User: What chemical problem does this site on a Cellulomonas polyketide cyclase pose for a nanobody?

Reply: It mixes an exposed strand edge, hydrophobic side chains and several arginines. A binder has to satisfy backbone hydrogen bonds and cover greasy surface without stranding charges. All structures and binding outcomes here come from prediction, not measurement.

User: Here are the sequences, numbered sequentially rather than by an antibody scheme.

Target: MPSHDHHADTPTEVALSPEQTALVDRIVRDHAAAAPPGWLRIVSREECSVSAEADGTGTVQVVVVQTPAGLEQQTFRPSRTLFFENDDLLRELAAESPTQTVVLHLVIDRDGTHEARFTVDVPRVLVGVRDETSSKPVHEYLERNRAELTALLG

Starting nanobody: QVQLVESGGGLVQPGGSLRLSCAASGSITPFDTMGWYRQAPGEQRESVASMDRGGIAIYADSVKGRFTISRDNAKNTVALQMNSLKPEDTAVYYCHAYFLGGAIEDNYWGQGTQVTVSS

Backbone model:
Amino acid sequence: MPSHDHHADTPTEVALSPEQTALVDRIVRDHAAAAPPGWLRIVSREECSVSAEADGTGTVQVVVVQTPAGLEQQTFRPSRTLFFENDDLLRELAAESPTQTVVLHLVIDRDGTHEARFTVDVPRVLVGVRDETSSKPVHEYLERNRAELTALLG
Amino acid sequence: QVQLVESGGGLVQPGGSLRLSCAASGSITPFDTMGWYRQAPGEQRESVASMDRGGIAIYADSVKGRFTISRDNAKNTVALQMNSLKPEDTAVYYCHAYFLGGAIEDNYWGQGTQVTVSS
């Protein structure tokens, strides 16, 4: 939640059509099927811009895995089966947004549930920003969420 | 901001040749992969050819032996020499650049250049 003290902009969430929602569900299942053995949670930030300044996507994705040595975080690479469908979805949403950009925040749990939040926000990963507003919360996910993730095991 | 600009498309007779070129601006680091995709009307975009930073190329089966990809890492350019062109090669060809930095993946696309193979 945004802080009351900073007039922080909470990015406008984007509503999906039933067809787009069904596609997200397919993408989530495809990601879960590609996850390594012992996975607990997949976390990603996906950005798309179709603006004159950039045309492309910037993505950061990790997976938290339970191993015999404990919790481990790995780079997550989805199957390529739905790559263009995912790309087309993001491009369609970006093209319709006021800034010609969209950001997807995605969390997938091993129990089959997920949270997918699409927002009108500026691309940060795609333009090389590597801080608290972009890739660090995903890159450092296990470090930042260890207590919660450990409790899920207990 | 990274921008990819294609050139070299056009109309050509069956059996002819074209050379597509793509230049990336806005990046001083060589991309991990550069390549070409194409899309015919009513179809999904498909990979045609790609080349990694080390010069390893991958081609779609339908173009092997006819198309040759090359790149210049210092200039961040990629080219596709297309020989023995067939009507089924008719499509919009998109330049693609891919950057992989640990868990980060960036995909950049050009606006596309039309290739038409017709009498």

The nanobody is our initial template, meaning the best design so far. Its CDR3 loop pairs with the target strand running from D55 to Q61. Binder E105 makes a backbone hydrogen bond to target T59 and a salt bridge to target R77. What does E105L do?

Reply: The variant is far less likely to bind, by the model, and has no reliable pose. Leucine keeps the backbone groups but has no charge, so losing the salt bridge is the likely cause.

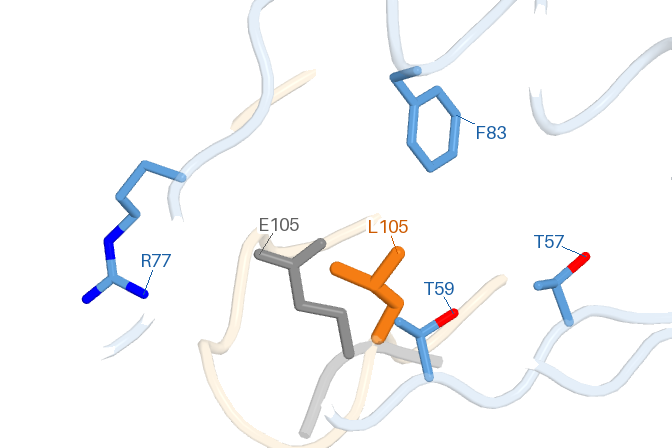
E105L near target T59 and R77, with the old side chain gray, the new one orange and target residues blue. The close-ups each come from a single predicted structure, whose polar contacts are dashed; the description keeps to bonds found in a majority of the models.

User: Next is E105F/N107G/Y108F. In CDR3, N107 pairs with the backbone of target T57 and rests on target F83, while Y108 lies against target L126 and hydrogen bonds to its backbone.

Reply: Predicted binding is much weaker, with no trustworthy pose. The mutations remove a charge, a packing side chain and a hydroxyl together, so their costs cannot be separated.

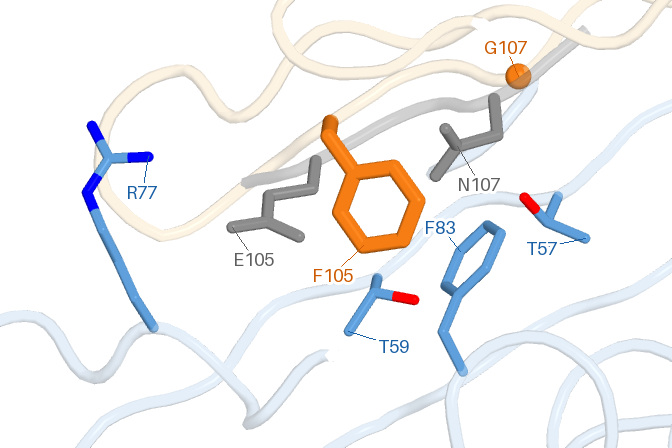
E105F and N107G with target T57, T59, R77 and F83.

User: What about L100E? This CDR3 leucine rests against target R77.

Reply: It is predicted to bind about as tightly as the template, which stays. E100 keeps the contact and adds a salt bridge to R77. Binder E105 now also packs against R77, and binder D106 pairs with target R130. However, binder A103 loses its backbone bond to target Q61, and binder Q1 leaves target E53. The gains and losses may cancel.

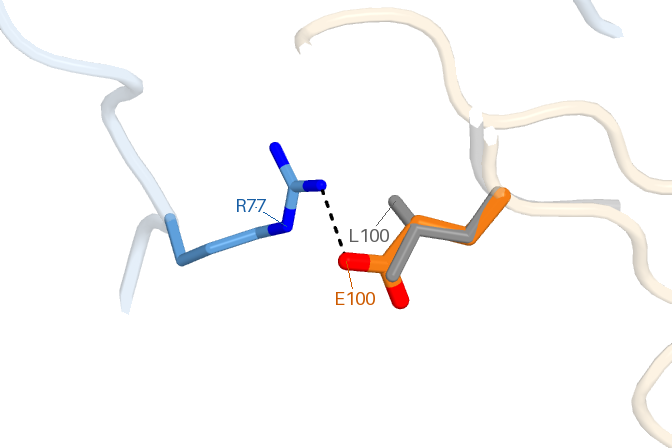
L100E beside target R77.

User: And Y108I, replacing the tyrosine that lies on target L126?

Reply: By the model, binding becomes far less likely, and the placement is uncertain. Isoleucine is hydrophobic but has neither a ring nor a hydroxyl, suggesting that this spot needs tyrosine's shape or hydrogen bonding.

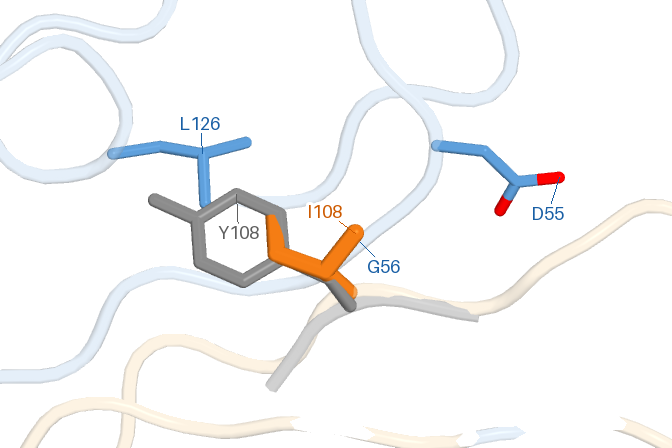
Y108I laid onto the template's pose, near target D55, G56 and L126.

User: How does G102Q/E105N/Y108V fare? G102, in CDR3, hydrogen bonds through its backbone to target R77, and the other two contact target R77 and L126.

Reply: It is predicted to bind much more weakly, and no dependable pose emerges. Removing E105 or Y108 is already costly alone, so this step says little about glutamine at 102.

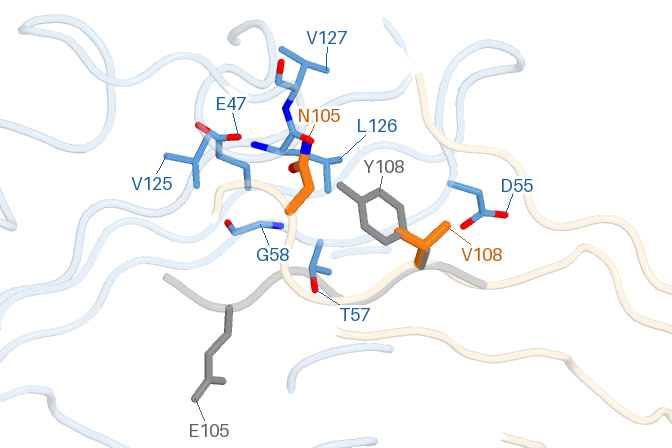
E105N and Y108V laid onto the template's pose, with target T57, G58, V125 and L126.

User: Consider G102D/I104T/N107E. Besides the positions facing target R77 and F83, this changes CDR3's I104, which nestles among target V60, V125, R130 and H139.

Reply: This design is less likely to bind, by the model, though the drop is smaller than the earlier ones. Its contacts are uncertain. Threonine may cover the valines poorly, but either new acid could also contribute.

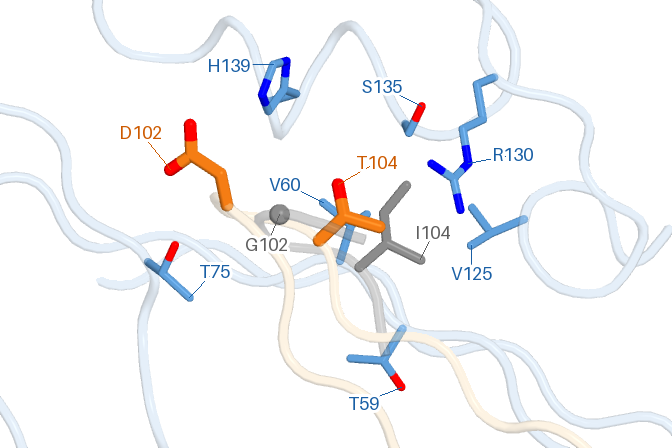
I104T and G102D with target V60, V125, R130 and H139.

User: What of L100I/G102E/N107G, changing two neighbors of target R77 and the residue on target F83?

Reply: The predicted affinity falls sharply, leaving no convincing pose. An acid near an arginine is evidently no guarantee. Losing the glycine at 102 or the packing on F83 could each explain it.

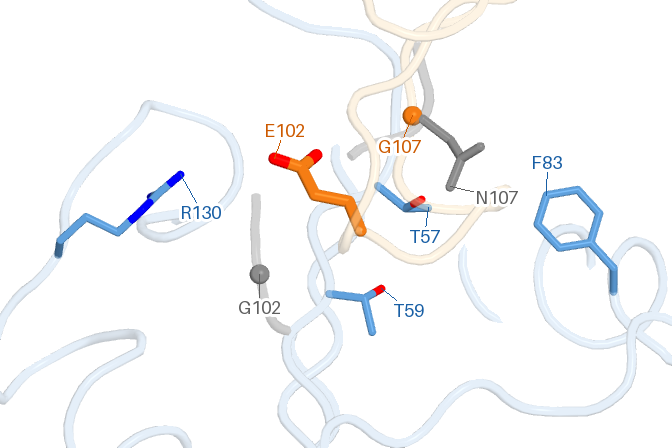
N107G and G102E laid onto the template's pose, with target T57, T59, F83 and R130.

User: What does G102T do alone, where the backbone bonds to target R77?

Reply: It makes binding far less likely, by the model, and the pose is unresolved. Glycine can adopt backbone angles and fit spaces that other residues cannot. The loop may need that freedom here, which would also fit the variants carrying Q, D or E at 102.

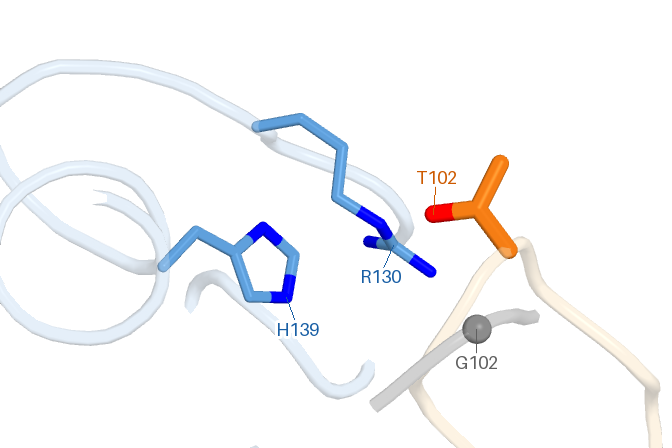
G102T with target R130 and H139.

User: Then L100I/Y108G, at the contacts with target R77 and L126?

Reply: Much weaker binding is predicted, without a credible pose. Glycine leaves no side chain to cover L126, a plausible cause, although L100I is not tested separately.

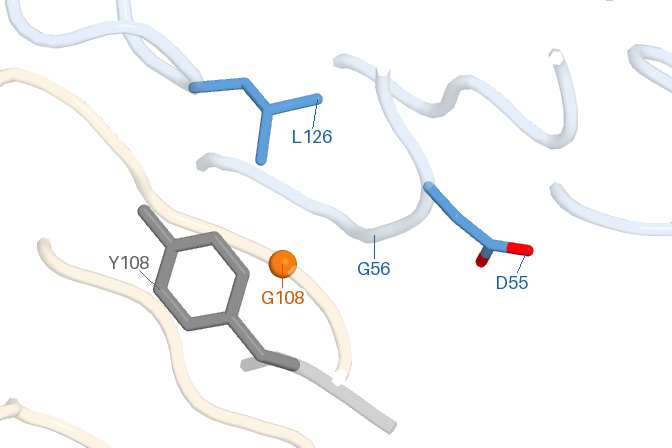
Y108G near target D55, G56 and L126.

User: How about I104Y/N107E, at the target's valine patch and F83?

Reply: The pair is far less likely to bind, by the model, and cannot be placed reliably. Tyrosine may be too bulky for the isoleucine's niche, or glutamate may sit poorly against F83.

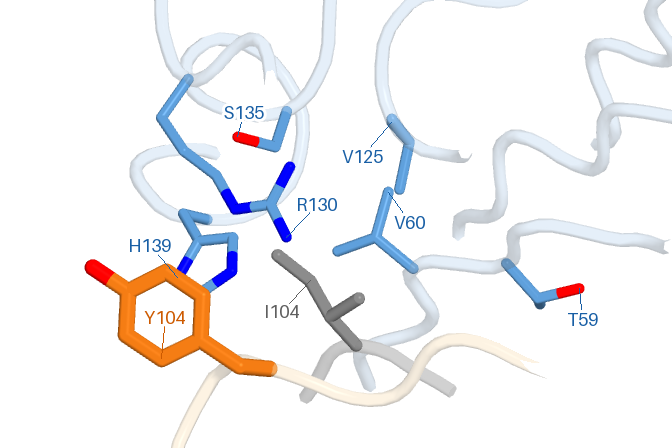
I104Y laid onto the template's pose, among target V60, V125, R130 and H139.

User: Now G101S/N107H. G101, in CDR3, has no lasting contact with the target, and N107 meets target T57 and F83.

Reply: This one is predicted to bind more tightly and becomes the template. H107 keeps both contacts, while S101 still stays clear of the target. Binder E105 gains another hydrogen bond involving target T59, and binder Q1 leaves target E53. Histidine's ring may suit F83, or serine may steady the loop, but the contacts do not settle which.

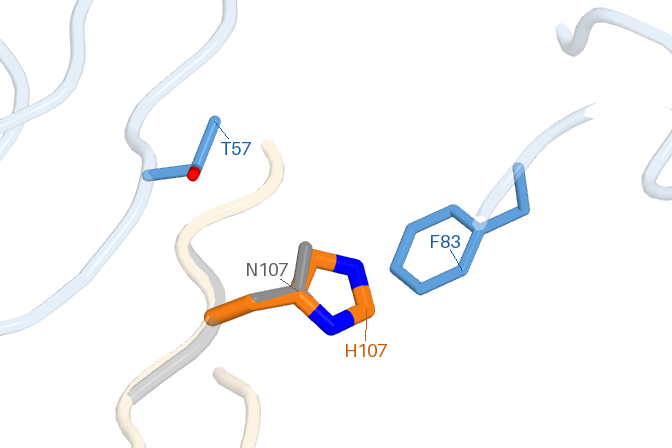
N107H with target T57 and F83.

User: From that template, what does L100Y/A103R/Y108N do? L100 now only grazes target R77, A103 pairs with the backbone of target Q61, and Y108 still lies on target L126.

Reply: It is predicted to bind far more weakly, with no clear pose. Losing Y108 could be enough, and the new arginine also brings positive charge toward an arginine-rich surface.

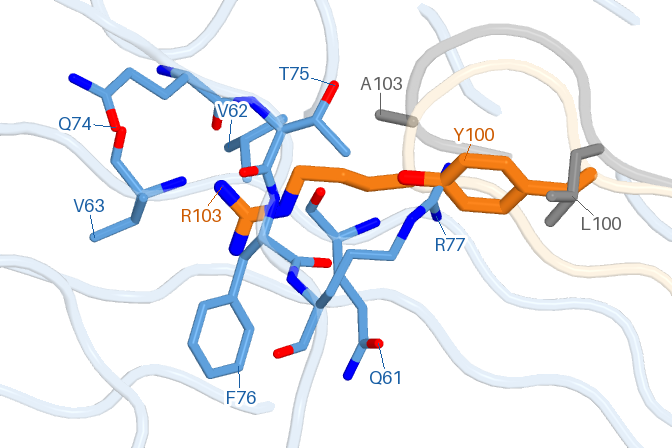
A103R and L100Y laid onto the template's pose, with target Q61, V62 and R77.

User: And I104L/D106P? I104 sits on the target's valines, and D106, also in CDR3, touches target L126.

Reply: By the model, this is much less likely to bind, and its pose is doubtful. Proline removes a backbone NH and could distort the middle of the paired strand. Leucine's different branching may matter too.

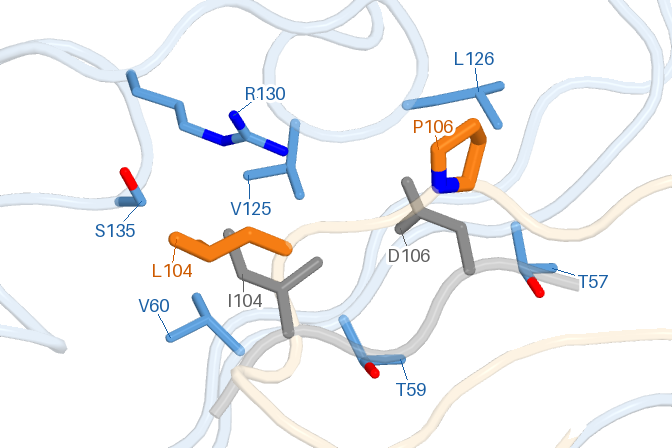
I104L and D106P with target V60, V125, L126 and R130.

User: What happens with L100A/G102K/Y108G, again at the contacts with target R77 and L126?

Reply: Predicted binding weakens greatly, and no firm pose appears. The design replaces both G102 and Y108, each sensitive by itself, and puts a lysine near R77.

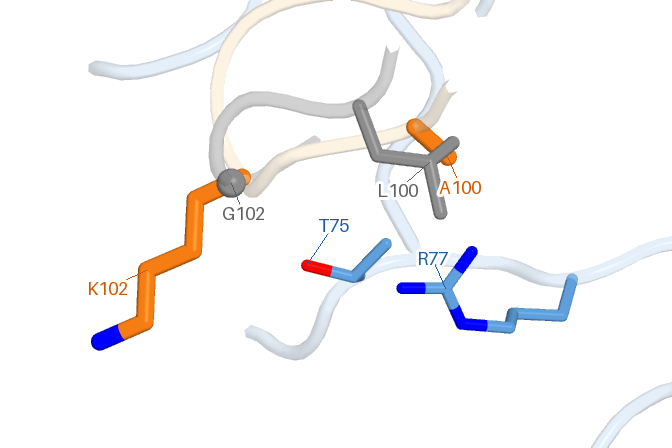
G102K and L100A with target T75 and R77.

User: Take T33E/A103P/D106L. T33, in CDR1, makes no steady contact, A103 pairs with target Q61, and D106 touches target L126.

Reply: The design is predicted to bind much more tightly and is carried forward as the template. P103 packs against target V60 and H139, L106 covers target V125 and L126, and E33 just reaches target R80. Binder L100 settles back onto target R77, while binder I104 leaves H139 and binder E105 loses its extra bond to target T59.

Better hydrophobic coverage is a likely reason, and proline may also stiffen the loop in a useful shape. No single mutation can take the credit.

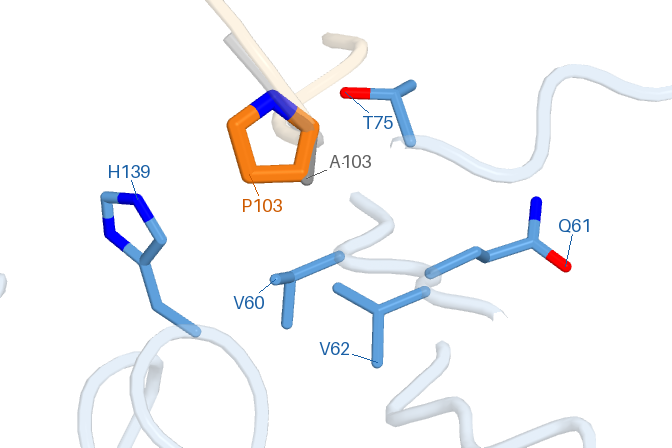
A103P with target V60, Q61, V62 and H139.

User: What does L100E do on this template, where the leucine rests on target R77?

Reply: It is more likely to bind, by the model, and is kept. E100 preserves the packing and adds a salt bridge to R77. The same mutation is neutral on the starting design, where other contacts are lost. Here none are, perhaps because the altered loop holds its shape better.

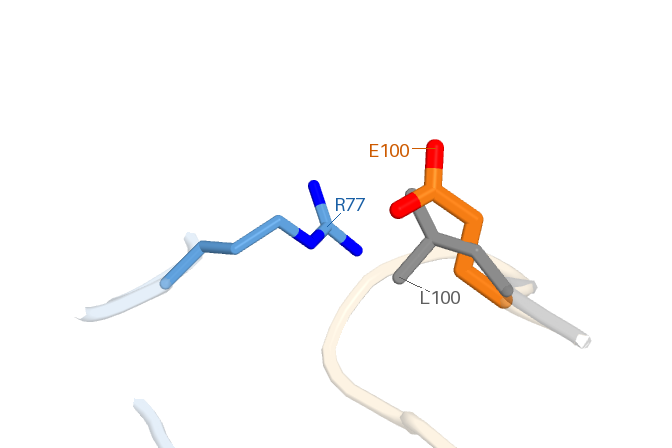
L100E against target R77.

User: Which design is best overall?

Reply: The one carrying T33E/L100E/G101S/A103P/D106L/N107H. It has a confidently modelled interface and is predicted to bind far more tightly than the start.

Final nanobody: QVQLVESGGGLVQPGGSLRLSCAASGSITPFDEMGWYRQAPGEQRESVASMDRGGIAIYADSVKGRFTISRDNAKNTVALQMNSLKPEDTAVYYCHAYFESGPIELHYWGQGTQVTVSS

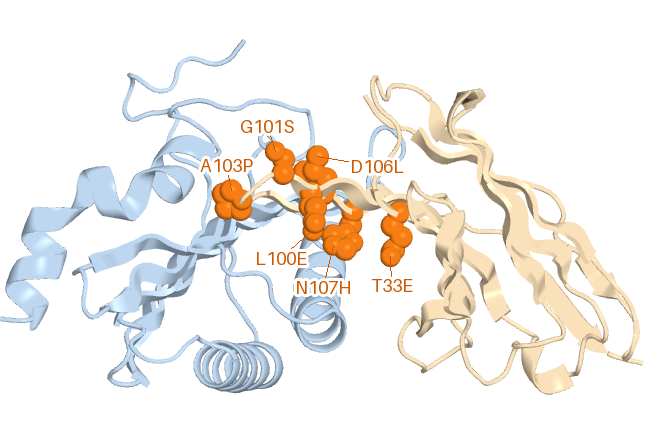
The final complex, with the target pale blue, the binder pale orange and the mutated side chains as orange spheres.

User: So what does this target want from a binder?

Reply: The predictions favor a CDR3 that pairs along the target's strand, with binder residues 103, 105, 107 and 109 bonding to the backbone of target Q61, T59, T57 and D55.

They favor acids that reach the target's arginines: binder E105 and, in a suitable loop, E100 at R77. In the final model, binder E33 also forms a salt bridge with target R80.

The favored design covers the target's V60, V125 and L126 with binder P103, I104, L106 and Y108. Binder H107 lies on target F83, and framework Y37, R45 and W109 pack against target F84.

The clearest things to avoid, by the model, are trading away the binder's charge at 105, glycine at 102 or tyrosine at 108. Replacing I104, or using glycine or glutamate at 107 or proline at 106, also looks unfavorable, though that evidence comes only from combined mutations.